A binder for this site has to cover a largely hydrophobic helical surface while accommodating the polar and charged side chains in and around it. The target is a cyclic nucleotide-binding domain-containing protein from Bacilli, and the binder is a 64-residue miniprotein with two helices. All structures and effects of sequence changes are computed predictions, not measurements.

Target sequence: MRKIDIDNFHFKNFNVEELEKYMTTKQIPAKTTLLYEGDVADKIFLVEKGLLRLWNNDDGKDITFQFFFEGHFVSSFESLYTGEPSNFSIESLEDSNVKILDKRTFDKFINQYEEVREMFTQLMCHRFIDYTHFFLSRIKENPQDRYEELIAKQPEILKRVPQYYIATYLGITPVSLSRIRNKLNKVD

Starting binder: RRRDDDDDETEEDRERRKELAKEFEKMYKKFENDVLFNDDLSDEEVLDEIIKYHRKIMKLFKRI

Predicted complex (target, then binder):
């Protein structure tokens, strides 16, 4: 699954500077829930420092759908757009600094700036493409193939994300992840 | 405990997942045609369609 933030270049335009004036900075300790599954999303977070995840509990299974690093905009965007309860929780995985934009201000920017509407539409398209690849990978690939793809395409996750959360992202147990890592680190 | 027990998969589970993958691929192809390759949609229309497809994909995912 490739980066979603092709639109990061667009956020360095005039509208990004204007948007930041309406955001407030907050320090978030590790393991803080920023949005609970079942609540309606009413904020967008910009990660200045740290690491967040998008996840849910599906019948007792902890499933991580995305990780977010510095420069990423984070929300449950389906819930934000529709006003319906979120299918996901958002949680910090380490001490983080975020900028926060409320929905009312976001809606004003969408209505006022065509560039912001275009960026958001592109973001949503890429998010859906990413979800589709994530789900198909979980269905079609075995755990070792998924891990090898992660090494090849998103090595920063392996570097920064604790093993437990990597396991929930790959859809395996931490024990299984350790076995795969050990197997692939052996010299043939 | 385990989040996904791919390692303990039965043959019936494997066939079910293959069928589900076909449904996902069919849905994604329709999304490409209806949304991504449809130049006639406004941004709002694209967003509305993405939401509909997101709901479909989440329903399919629950069957995994």
């Amino acid at each position: 699954m490739r980066k979603i933030d092709i639109d990061n270049f667009h956020f360095k335009n005039f509208n990004v500077e204007e948007l930041e004036k309406y955001m407030t900075t907050k320090q978030i300790p590790a393991k803080t829930t920023l949005l609970y599954e079942g609540d309606v999303a009413d904020k967008i977070f910009l990660v200045e420092k740290g690491l967040l995840r998008l996840w849910n509990n599906d019948d007792g299974k902890d499933i991580t759908f995305q990780f977010f690093f510095e420069g990423h905009f984070v929300s449950s965007f389906e819930s934000l757009y529709t006003g319906e309860p979120s299918n996901f929780s958002i949680e910090s995985l380490e001490d983080s600094n975020v900028k926060i934009l409320d929905k009312r201000t976001f809606d004003k920017f969408i209505n006022q700036y065509e560039e912001v509407r275009e960026m958001f539409t592109q973001l949503m398209c890429h998010r859906f493409i990413d979800y589709t690849h994530f789900f198909l990978s979980r269905i079609k690939e075995n755990p070792q193939d998924r891990y090898e793809e992660l090494i090849a395409k998103q090595p920063e996750i392996l570097k920064r994300v604790p093993q437990y959360y990597i396991a929930t992202y790959l859809g395996i147990t931490p024990v299984s992840l350790s076995r795969i890592r050990n197997k692939l680190n052996k010299v043939d | 405990r385990r989040r996904d027990d791919d390692d303990d998969e039965t043959e019936e589970d494997r066939e079910r997942r293959k069928e589900l993958a076909k449904e996902f691929e069919k849905m994604y192809k329709k999304f490409e045609n209806d949304v991504l390759f449809n130049d006639d949609l406004s941004d709002e229309e694209v967003l509305d369609e993405i939401i509909k497809y997101h709901r479909k994909i989440m329903k399919l995912f629950k069957r995994i």

Each mutant is built on the running best, initially the starting binder. Residues belong to the binder unless marked as the target's.

## D48W and I50W

The D48W/I50W mutant shows a loss in predicted binding relative to the running best. In helix 2, I50 rests against target M124 and C125. W50 reaches further, to target F77, E78, F128 and Y131, but the binder shifts, and W48 lacks the aspartate's hydrogen bond to target Y81. The added bulk may not fit the original arrangement.

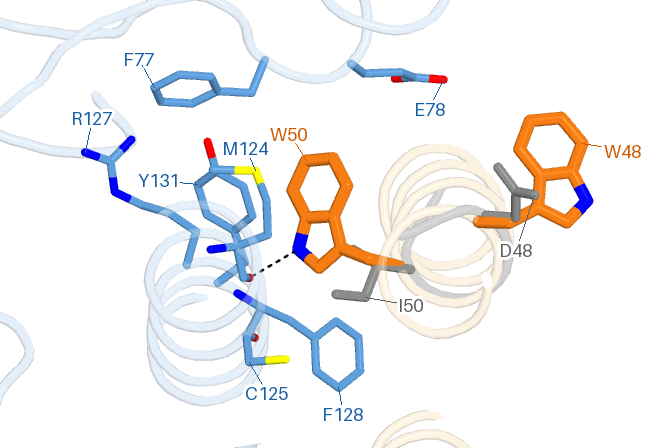
D48W and I50W near target F77, M124 and F128, with old side chains gray, new ones orange and target residues blue. In every panel, a dashed line is a polar contact in that particular model; only those that persist from model to model count as bonds in the text.

## R1K and R2E

R1K/R2E against the running best is a tie in predicted binding. Neither arginine in the N-terminal loop holds a steady target contact. E2 gains a backbone hydrogen bond with target R179, to no evident benefit.

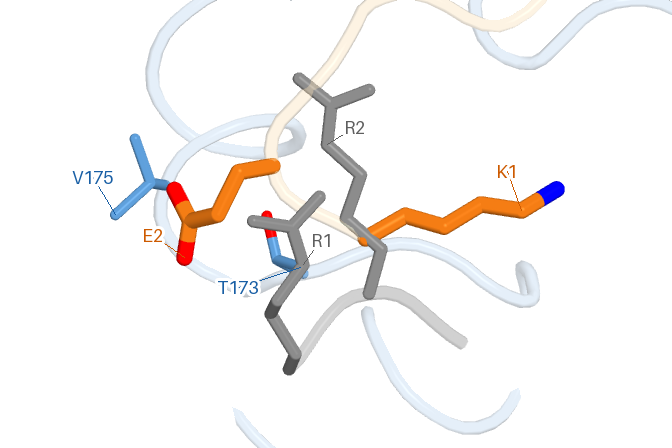
R1K and R2E near target T173 and V175, with the old binder overlaid on the new pose.

## H54F and I57Q

Carrying H54F and I57Q, the binder is predicted to outperform the running best. In helix 2, F54 gives up the histidine's hydrogen bond to target E78 but still lies against target E78, F88 and Y131. Q57 keeps the isoleucine's contacts with target F128 and F135 and forms a hydrogen bond to target T132. A more hydrophobic ring among aromatics and an amide beside a hydroxyl are both plausible gains, though neither is tested alone. Both substitutions are carried forward.

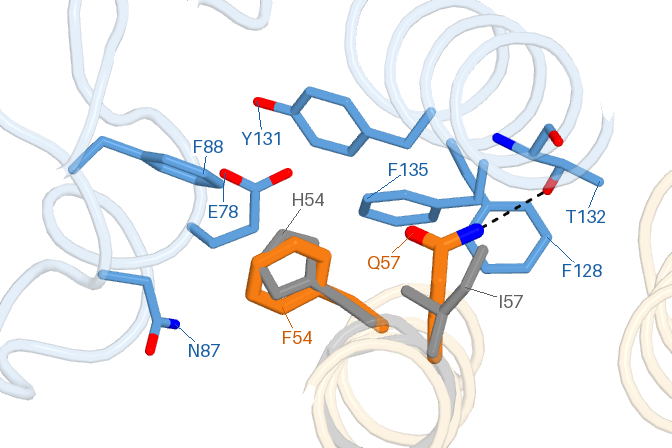
H54F and I57Q among target E78, F88, F128, Y131, T132 and F135.

## M27E and F61Y

With M27E and F61Y, modelled binding comes out weaker than for the running best. F61, late in helix 2, sits among target I63, F65 and F135. Y61 keeps only the last of these and hydrogen-bonds to target R138, perhaps a poor trade for hydrophobic packing. In helix 1, E27 also loses the methionine's faint contact with target F128.

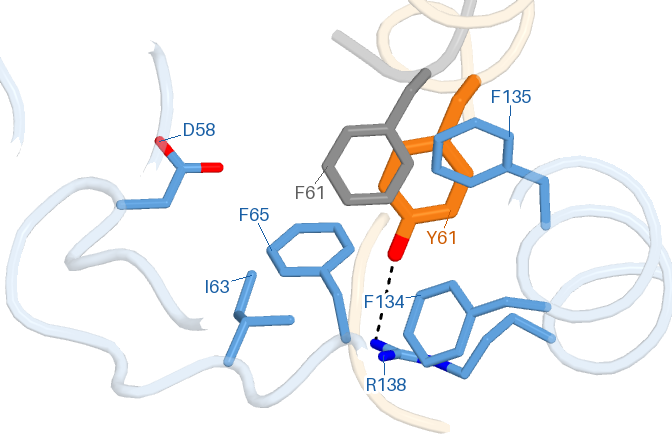
F61Y beside target I63, F65, F135 and R138.

## L47G and I64Q

Set against the running best, L47G/I64Q is indistinguishable in predicted binding. Glycine removes most of the packing of helix 2's L47 against target Y81, F120, T121 and M124, and the terminal Q64 lets go of target I139. New hydrogen bonds from R17, D43 and E44 may compensate.

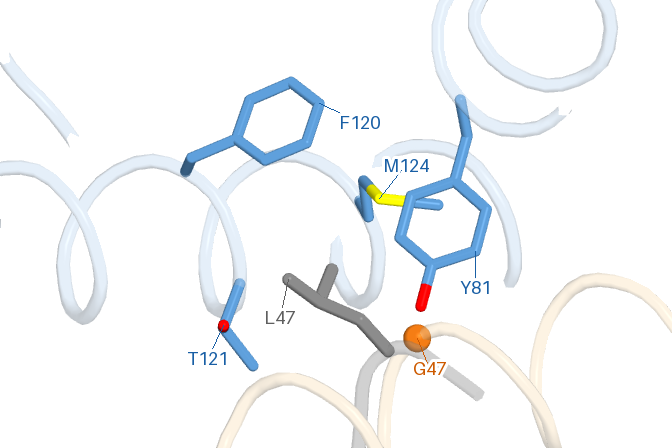
L47G facing target Y81, F120, T121 and M124.

## L20M and Y53F

For L20M/Y53F, the computed result is a loss of binding relative to the running best. L20 in helix 1 leans on target I139, which M20 only grazes. Position 53 in helix 2 touches target F128 with either ring. Looser helix 1 packing may be responsible, since Y28 also parts from target I129.

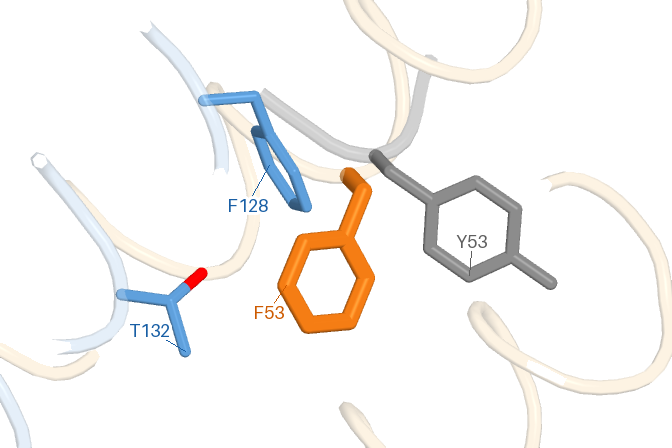
Y53F next to target F128 and T132.

## R2K and V46D

Between R2K/V46D and the running best, predicted binding gives a large advantage to the running best. D46 in helix 2 still meets target T121, as valine does, but partly burying a carboxylate is probably costly. Nearby D43 loses its target contacts, and K2 lacks the salt bridge that R2 makes to target D58 in the running best, so either substitution could contribute.

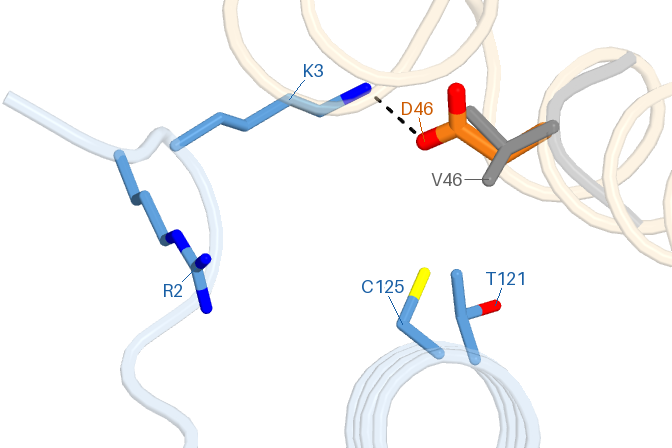
V46D near target R2, K3, T121 and C125.

## Y28I and D48V

The binder carrying Y28I and D48V is expected to match the running best. In helix 1, I28 retains the tyrosine's contacts with target I129 and T132 and adds target F128, suggesting that an aliphatic side chain can serve here. V48 drops the hydrogen bond to target Y81, with no net cost for the pair.

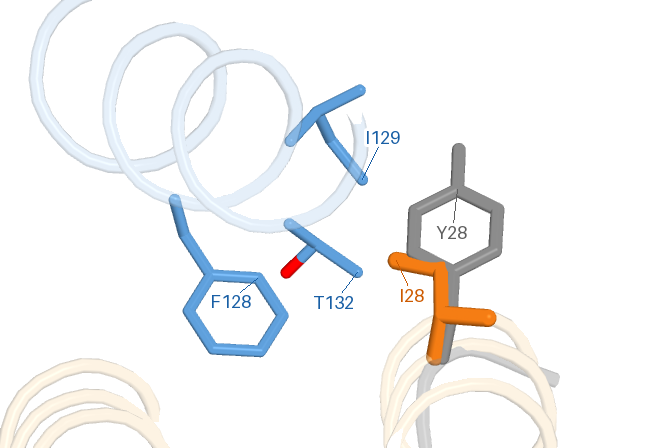
Y28I against target F128, I129 and T132.

## F31Q and Y53K

With F31Q and Y53K, predicted binding comes out far weaker than for the running best. F31 and Y53 meet target F128 from helices 1 and 2, respectively. Both replacements still reach it, but an amide and a charged amine probably make poorer neighbours for a phenyl ring than two aromatics do. L20 also loses contact with target I139.

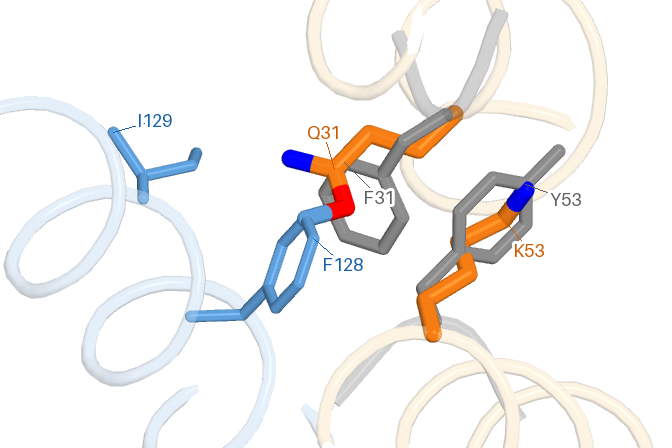
F31Q and Y53K beside target F128 and I129.

## D43F and L47M

Compared with the running best, D43F/L47M is superior in modelled binding. Early in helix 2, D43 lies close to target E118, another negative charge. F43 removes that pairing and settles among target Y81, I110, R117 and F120, while M47 keeps the leucine's partners. Relief of repulsion and new hydrophobic packing are likely explanations, though the methionine's share cannot be separated. Both substitutions join the running best.

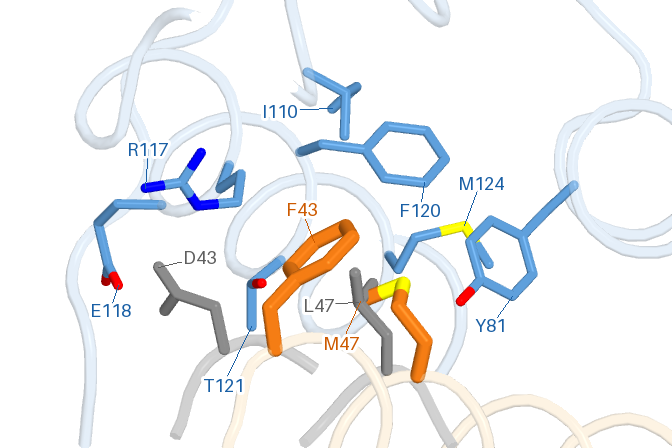
D43F and L47M among target Y81, I110, R117, E118, F120 and M124.

## R1S and Y53A

The R1S/Y53A mutant reaches parity with the running best in predicted binding. Position 1 has no stable partner before or after, and A53 still touches target F128. The tyrosine ring therefore appears dispensable in this background, where F31 is present.

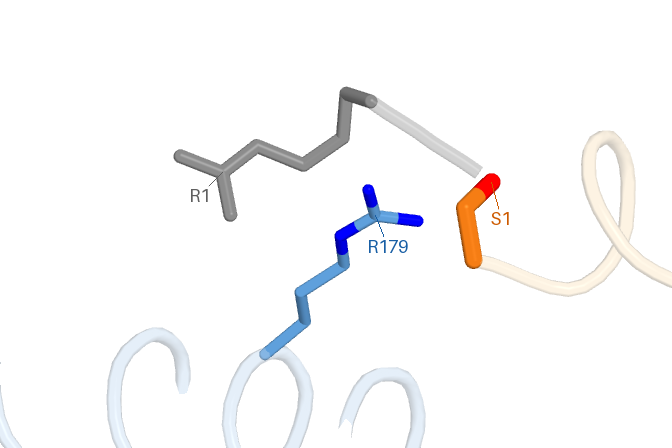
R1S near target R179, with the old binder overlaid on the new pose.

## D4F and I51A

D4F/I51A versus the running best is a tie in computed binding. In the loop, D4 has no steady partner at this stage, whereas F4 lies against target K140 and E141. In helix 2, I51 covers target E78, Y81 and T82, and A51 only brushes the last. The two effects may cancel, or both may be small.

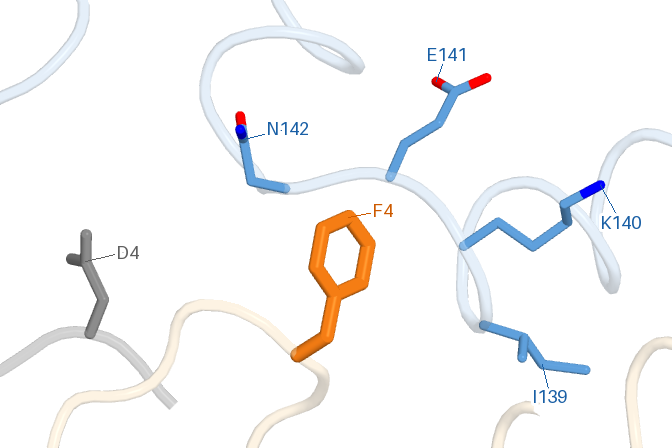
D4F near target K140 and E141, with the old binder overlaid on the new pose.

## D6P and I50L

Carrying D6P and I50L, the binder is predicted to match the running best. P6 gives a previously unengaged loop position a contact with target P143. L50 meets target M124 and C125 just as isoleucine does, consistent with their similar size and chemistry.

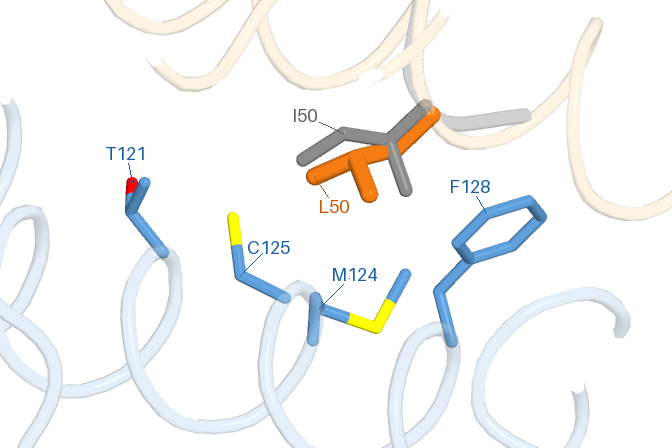
I50L facing target T121, M124, C125 and F128.

## R2Y and E25W

With R2Y and E25W, modelled binding comes out far weaker than for the running best. Neither residue at position 2 engages the target steadily. W25 in helix 1 stays against target L136 but cannot replace the glutamate's salt bridge to target K140. M27, Y28 and F31 each lose a contact too, suggesting that the helix sits less well.

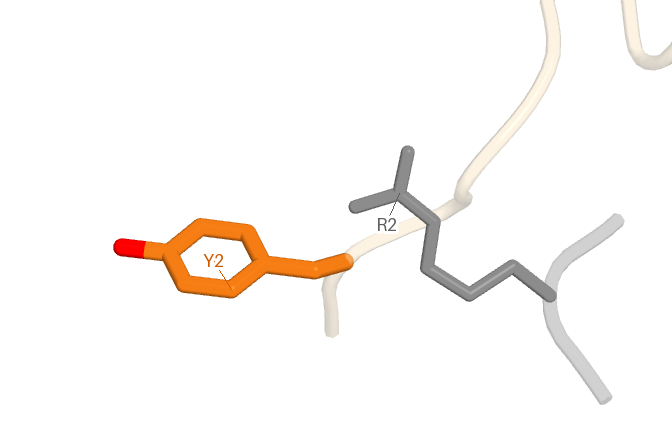
R2Y, with the old binder overlaid on the new pose and no target residue close enough to draw.

## R17Y and F31E

Set against the running best, R17Y/F31E is far inferior in predicted binding. In helix 1, Y17 loses the arginine's hydrogen bond to the backbone of target I139. E31 loses the phenylalanine's contact with target C125 and puts a charge against target F128. This echoes the F31Q mutant, although neither isolates position 31.

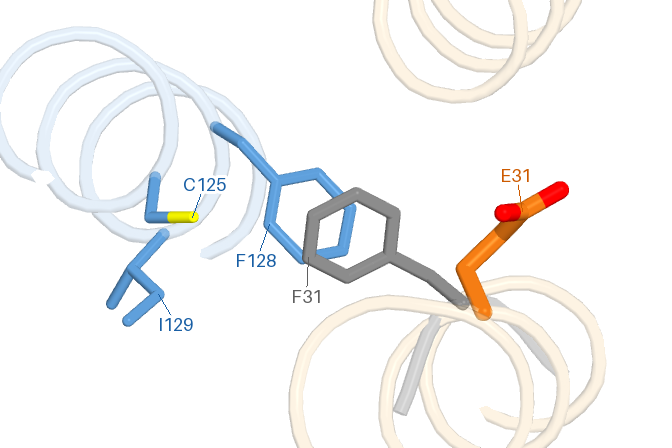
F31E beside target C125, F128 and I129.

## M27L and K56E

For M27L/K56E, the predicted result is parity with the running best. L27 preserves the methionine's hydrophobic contact with target F128. Position 56 in helix 2 has no lasting target contact with either charge, which probably explains why the reversal is tolerated.

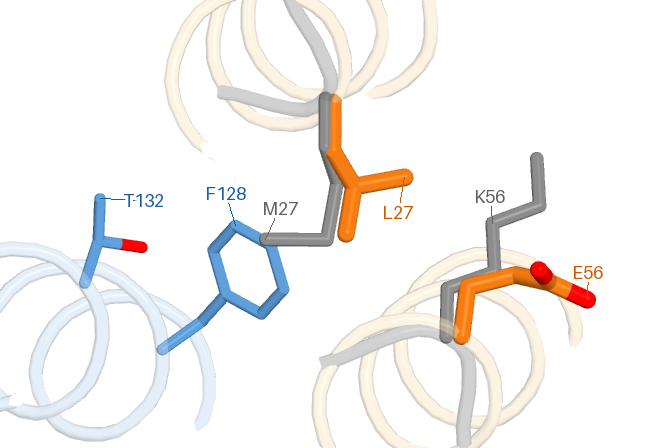
M27L and K56E with target F128 and T132.

## Overall best design

The best design carries D43F, L47M, H54F and I57Q. Its interface is confidently modelled, and its predicted binding is far better than that of the starting binder.

Final sequence: RRRDDDDDETEEDRERRKELAKEFEKMYKKFENDVLFNDDLSFEEVMDEIIKYFRKQMKLFKRI

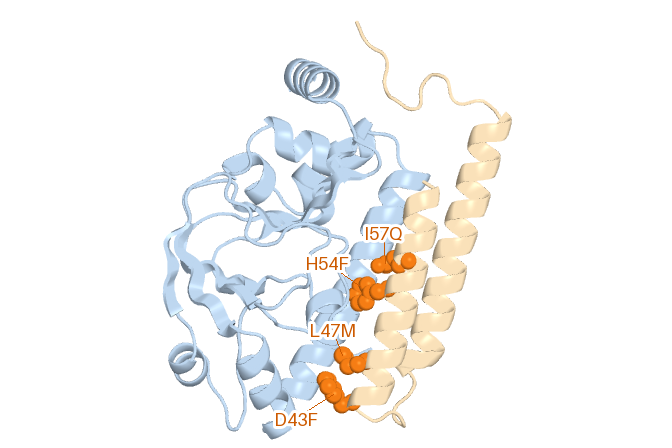
The final complex, with the target pale blue, the binder pale orange and the side chains from D43F, L47M, H54F and I57Q as orange spheres.

## What the target wants

The predictions favor hydrophobic coverage from both helices, with polar groups where they have a partner. Because substitutions come in pairs, preferences at single positions remain inferences.

On helix 2, the favored arrangement has F43 and M47 against target Y81 and F120, isoleucine or leucine at 50 against target M124 and C125, and F54 beside target Y131. Q57 offers a hydrogen bond to target T132, and F61 covers target I63, F65 and F135. On helix 1, it has F31 against target F128, with L20 and the unvaried F24 against target I139. R17 bonds to the target backbone there, and E25 pairs with target K140.

The N-terminal loop and positions 28, 47, 48, 51, 53 and 56 show some latitude. The predictions argue against an acid near target E118, a charge at 46, polar or charged side chains at 31, a hydroxyl on the ring at 61, and tryptophan at 25 or at 48 and 50 together.